The target was a bacterial 4a-hydroxytetrahydrobiopterin dehydratase.

Target sequence: MSTDTWEHSPAGLYKRFEFKDFDEAWAFMTKVAAVANRHNHHPRWENEWNVVYIWLITHESADTITSKDIELANAIDTIDV

Starting antibody Fv, numbered sequentially along each chain: VH: QVQLQESGPGLVKPSETLSLTCTVSGFSISNGVWHWVRQAPGKGLEWLGVINSNGYTKYNTPFTSRLTISVDTSKNQFSLKLSSVTAADTAVYYCARVESFGFAHWGQGTLVTVSS VL: EIVLTQSPDFQSVTPKEKVTITCRASQSVVFFLHWYQQKPDQSPKLLIKHASTLHSGIPSRFSGSGSGTDFTLTINSLEAEDAATYYCQQDLSKPYTFGQGTKLEIK

Modelled complex:
């Protein structure tokens, strides 16, 4: 399992998601929120209309990318809308 | 238009491995998230698991030790293997895909009977 | 895991009747609740998505309502072709789950 479609950046694992419209973006974000709560690990994210930007980083590990970030990224990648 | 079609043996002996393939046409498998669902005769629908184009999977809890879902992008197919089958695994197996919310696309289903 | 419980399990109905099927979730699914119709020897067919949105090509006699834990599928004027088994399904969180089904038969 890999995060090949996620970029490594100083702000963590990063990915931009583009949807057909806001309804799809919001459904995606709502599913991400549920997954994040289940993993007890939450993203920094932004939404503009049909686009969602997600950053995953572990603050309690001195703001580094950890297995928690990788696991959450992979879970997010299985969300469909 | 996306079309899904299941294929594989209809009869499997107990303790052996059930193996099915879903062929996807009209859409690149690399751009989607793909599901398996099954239905025992006269019973309800049961979600088995999901795979994305990177090979990441999530399985329904009872199947985590027996189920493998995999993808073959060169053939535009994804597959299911369920090991150590019993009569309880007799079911119609469906592949499915979400489009614009909910499972909008289903294969026609294939019956797999587990019998000696 | 989120359990979906449908009611009733079975109903014998007369054409042109209004039919109501309920689905109750063991915890909130927000609006991530879908309804499917399945006829014998056929794949499930998506009817209603996100609790209340009619899927493309589905007749307007079908409607859905609810949010959170309590959801309803309504057929306002039943037609003979509506004899089928109906399932609710949630996809808020994995594992995705289905209700046990409601079978409608025509008298």

All structures and effects on binding were computed by a predictive model, and none was measured.

The first design, heavy F101M, had a lower predicted affinity than the starting sequence, which remained the parent. In CDR-H3, the phenylalanine had rested against target D23, E24 and A27 on a helix and against the terminal V81. The variant could not be placed reliably, but a flexible methionine may have covered this patch less well than a flat ring.

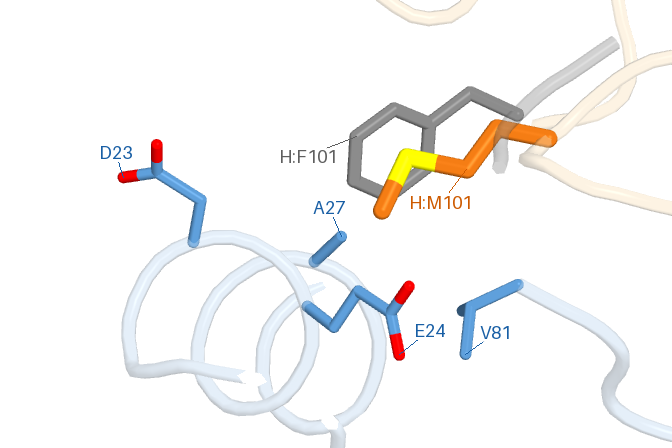
Heavy F101M beside target D23, E24, A27 and V81, with the old side chain in gray, the new one in orange and target residues in blue. Throughout, dashed lines are the polar contacts of just the one model drawn; the discussion ignores those that don't recur across predictions.

Combining heavy N52D with light F32R was predicted to be strongly deleterious. Heavy N52 had contacted target D77, while light F32 had covered target A27, T30 and K31. No dependable binding arrangement was obtained. Either change could have introduced repulsion, the aspartate near target D77 or the arginine near target K31, and neither was kept.

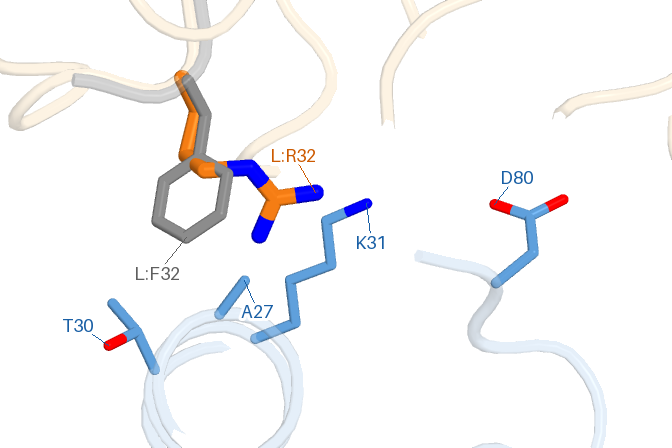
Light F32R, superimposed on the parent's pose, with target A27, T30, K31 and D80.

Heavy Y56I was expected to enhance affinity greatly and was carried forward. The CDR-H2 tyrosine had contacted target M1, N74 and T78; isoleucine kept the latter two and exchanged M1 for S2 and D77. Heavy V50 also met target T78, and light D91 gained a backbone hydrogen bond to target K31. The compact, branched side chain may have let the antibody settle closer.

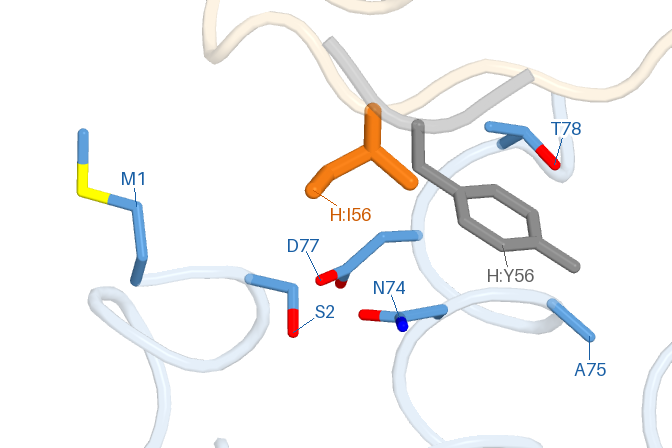
Heavy Y56I among target M1, S2, N74, D77 and T78.

With heavy V33L and light S93F, predicted affinity was higher, and both entered the parent sequence. The longer leucine in CDR-H1 reached target T78 as well as D80. In CDR-L3, where serine had only grazed target R38, phenylalanine lay across A34, V35 and R38. Heavy N54 also reached target T5 and light Q27 hydrogen-bonded to target R38, although heavy I56 lost target N74. Both changes plausibly buried more nonpolar surface, but this design could not separate their contributions.

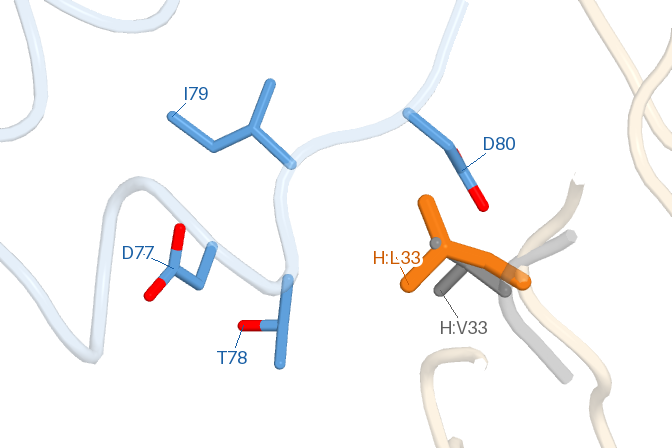
Heavy V33L next to target D77, T78, I79 and D80.

The reversion light F93S lowered predicted affinity and was not retained. Serine hydrogen-bonded to target R38 but gave up the ring's packing along the helix. Hydrogen bonds from light Q27 to target R38 and from light K94 to target T78 also disappeared, while heavy I56 regained target N74. In this background, broad packing appeared to be worth more than serine's polar contact.

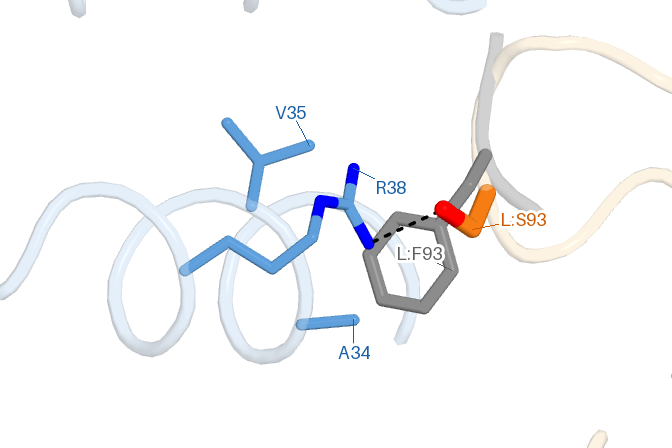
Light F93S opposite target A34, V35 and R38.

A design carrying heavy L33M, S100N and F101Q was expected to reduce affinity. Methionine added a contact with target I79, but CDR-H3 loosened. Heavy S100 had hydrogen-bonded to target K20 and, backbone to backbone, to V81, whereas asparagine made only glancing contacts. Glutamine at heavy 101 kept just a marginal contact with target V81. These losses probably outweighed the gain, and the parent sequence stood.

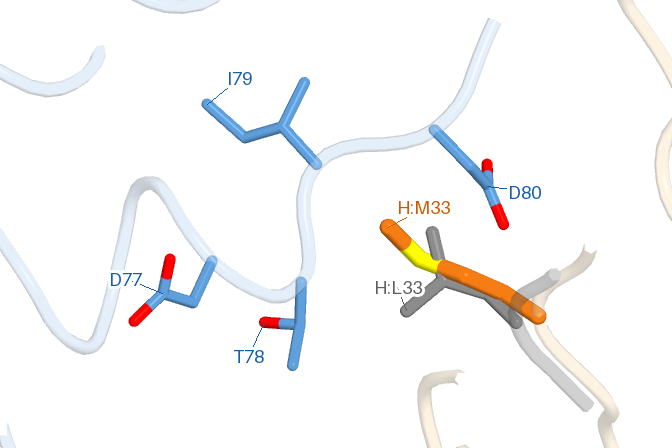
Heavy L33M with target D77, T78, I79 and D80.

Heavy K58N, light F93S and light K94N were together predicted to be beneficial, and all three were adopted. Heavy N58 sat against target T78, which the lysine had scarcely reached. Light N94, however, gave up its predecessor's hydrogen bonds to that threonine, and light S93 only brushed target R38. Elsewhere, heavy I56 recovered target N74 and light V30 met target T30, while light Q27 and Y96 lost hydrogen bonds to target R38 and D80, respectively. Because light F93S alone had been unfavorable, the benefit presumably depended on replacing one or both lysines, although the contacts did not clearly explain it.

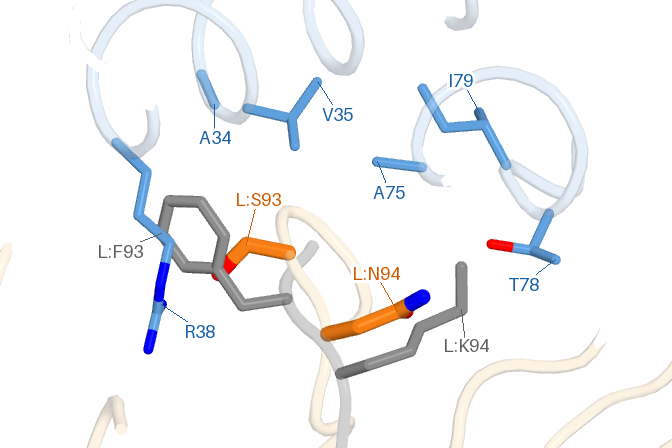
Light K94N and F93S near target A34, V35, R38 and T78.

Predicted affinity was lower when heavy L33F, heavy T57A and light F31N were made in the new parent sequence. Heavy 57 stayed peripheral, and light 31 had no consistent contact before or after. Heavy F33 reached target I79, but heavy V50, V98 and F101 lost target T78, V81 and D23, respectively. The bulkier ring may have displaced its neighbors, though its effect was not isolated.

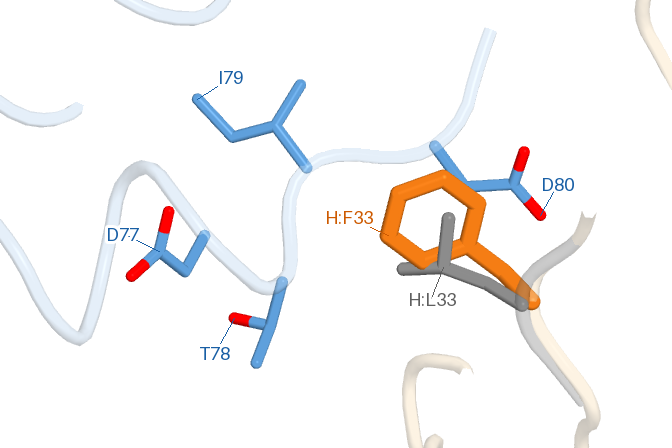
Heavy L33F alongside target D77, T78, I79 and D80.

The reversion heavy I56Y was predicted to be deleterious. Tyrosine kept target S2 and D77 and formed a hydrogen bond to D4, but no longer rested on N74 or T78. Light V30 also lost target T30. Isoleucine was thus preferred in two backgrounds, probably because it fitted this helical surface more snugly.

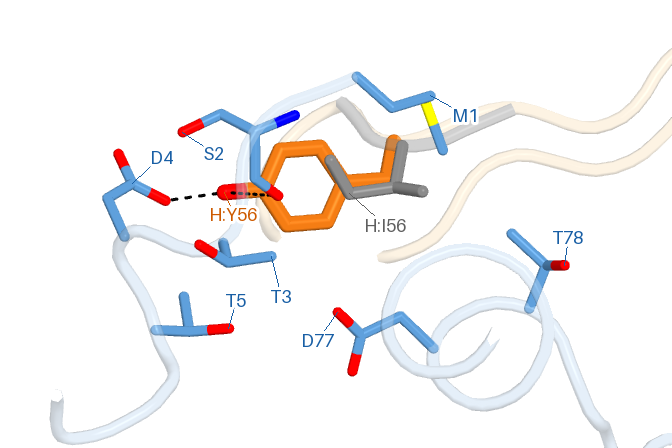
Heavy I56Y with target S2, D4, D77 and T78.

For heavy F101I, predicted affinity was much lower. Isoleucine maintained none of the ring's contacts with target D23, E24, A27 and V81, and the contacts of heavy V98 with target V81 and light V30 with target T30 went too. Taken with the methionine result, this suggested that hydrophobicity alone could not replace the ring's shape and reach.

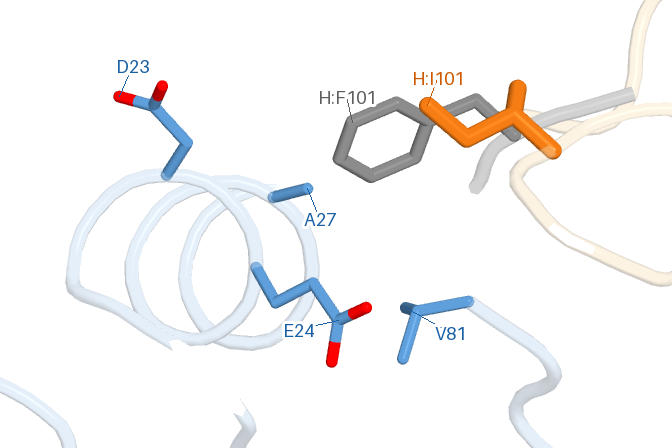
Heavy F101I facing target D23, E24, A27 and V81.

Heavy V98R was expected to reduce affinity. Valine had nestled against target D80 and V81. Arginine formed a salt bridge with that aspartate and hydrogen bonds to the backbone of both residues, but it also approached the positive target K31, and heavy V50 lost target T78. Repulsion and the cost of burying a large charged group may have exceeded the value of the new bonds.

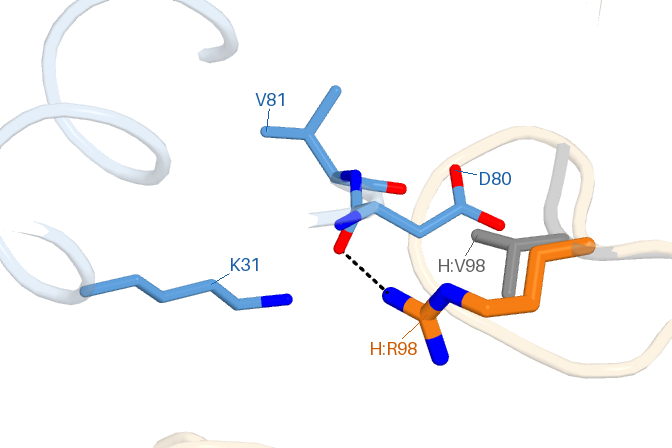
Heavy V98R among target K31, D80 and V81.

Pairing heavy V98R with light L92Q gave a far lower predicted affinity than that of the parent sequence. Arginine behaved much as before, while glutamine only skimmed target K31 and A34, against which leucine had packed. The larger penalty than with arginine alone pointed to a useful nonpolar contact at light 92.

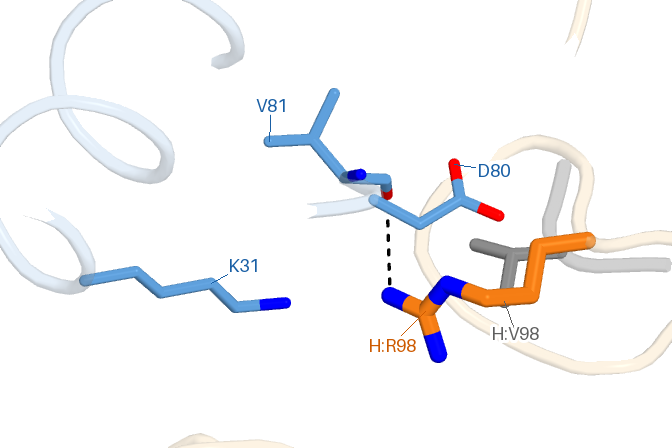
Heavy V98R in the paired design, with target K31, D80 and V81.

The combination of heavy N54P, light F32S and light L92E was predicted to be deleterious. Heavy 54 remained at the fringe of the interface, near target T5. Light S32 lost target A27 and T30 and hardly reached K31, while light E92 left target K31 and A34 to hydrogen-bond with T30. Reduced nonpolar coverage of the helix was a likely cause, though no single change could be blamed.

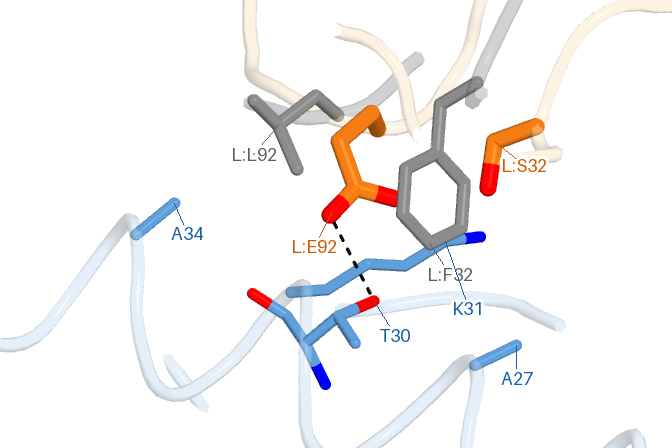
Light L92E and F32S beside target A27, T30, K31 and A34.

Heavy I56V with light F32T was predicted to be roughly neutral, and the parent sequence was kept. Valine lost target S2 but preserved N74, D77 and T78. Threonine retained only target K31, to which light D91 lost its backbone hydrogen bond. However, light F31 now met target W26 and T30, and light L92 also reached T30, so neighboring residues may have compensated for the missing ring.

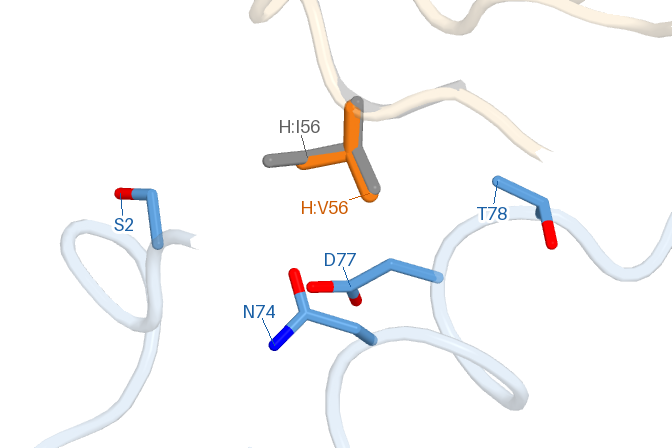
Heavy I56V with target S2, N74, D77 and T78.

Light S93E left predicted affinity about the same and was not adopted. Where serine had made little contact, glutamate lay against target A34 and formed a salt bridge with R38. The cost of desolvating these charges, or the loss of contact between light V30 and target T30, may have offset any gain.

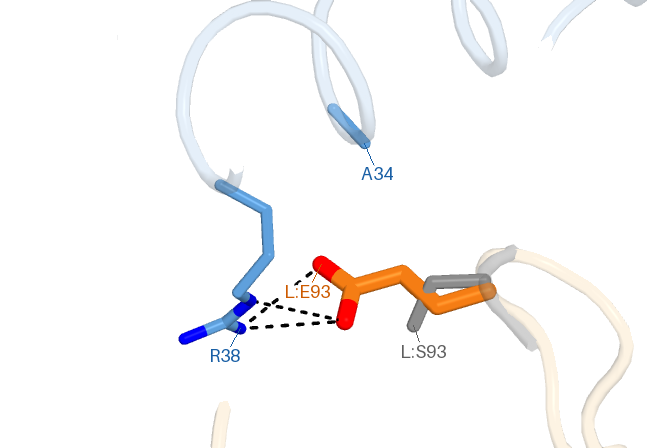
Light S93E near target A34 and R38.

Heavy F101Y was expected to have little effect on affinity, so phenylalanine stayed. Tyrosine still lay against target E24 and V81, and it traded packing with D23 and A27 for a hydrogen bond to the E24 backbone. Its tolerance supported the inference that this site preferred an aromatic ring.

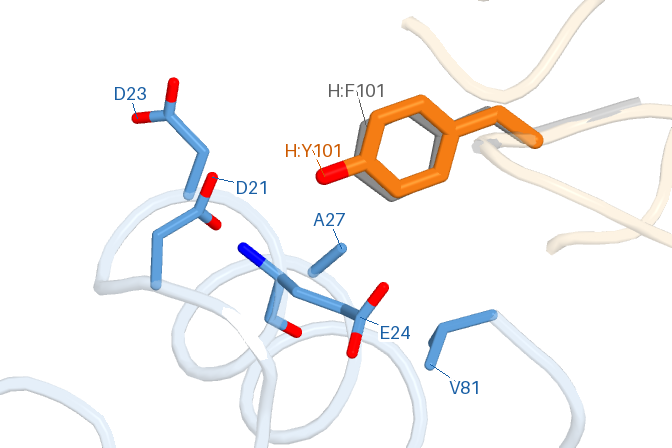
Heavy F101Y beside target D21, D23, E24, A27 and V81.

Light L92G together with light Y96L lowered predicted affinity. Glycine lost target A34 and kept only a faint contact with K31, while leucine at light 96 lost the tyrosine's tenuous contact with target D80. The result was consistent with a need for packing at light 92, although either change could have contributed.

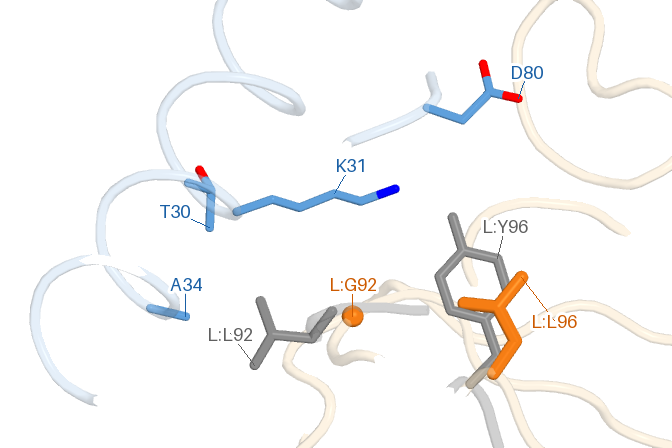
Light L92G and Y96L with target T30, K31, A34 and D80.

The best design overall carried heavy V33L, Y56I and K58N and light K94N, with light 93 back at serine. Its interface was modelled with confidence, and its predicted affinity was far higher than that of the starting antibody.

Its sequence was: VH: QVQLQESGPGLVKPSETLSLTCTVSGFSISNGLWHWVRQAPGKGLEWLGVINSNGITNYNTPFTSRLTISVDTSKNQFSLKLSSVTAADTAVYYCARVESFGFAHWGQGTLVTVSS VL: EIVLTQSPDFQSVTPKEKVTITCRASQSVVFFLHWYQQKPDQSPKLLIKHASTLHSGIPSRFSGSGSGTDFTLTINSLEAEDAATYYCQQDLSNPYTFGQGTKLEIK

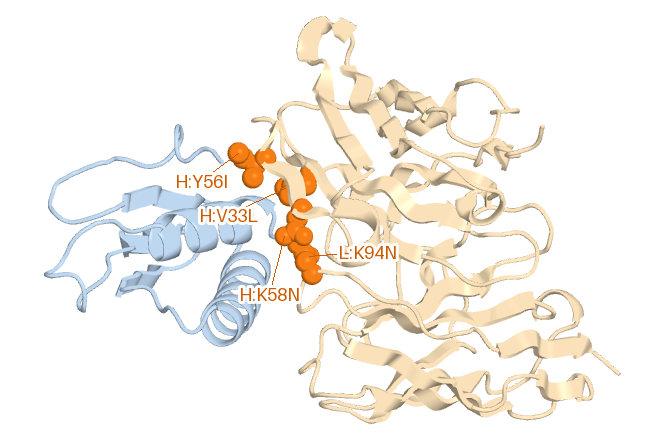
The whole final complex, with the target in pale blue, the antibody in pale orange and the side chains that differ from the start as orange spheres.

Overall, the predictions favored close packing around the target's C-terminal segment and along its helical surface from D23 to A34. The clearest preferences were for a compact, branched residue at heavy 56, against target N74, D77 and T78, and for phenylalanine or tyrosine at heavy 101, against target E24 and V81. In the best model, heavy L33, V50 and N58 surrounded target T78, heavy V98 met target D80 and V81, and heavy H35 and N52 hydrogen-bonded to target D80 and the D77 backbone, respectively. Light D91 supplied a salt bridge to target K31, flanked by nonpolar light V30, F32 and L92, although threonine at light 32 was tolerated in one combination.

The predictions disfavored the nonaromatic residues tried at heavy 101, tyrosine at heavy 56, arginine at heavy 98 and, within combined changes, polar residues or glycine at light 92. New salt bridges and hydrogen bonds did not reliably raise predicted affinity, and side chains that preserved the surrounding packing generally fared better.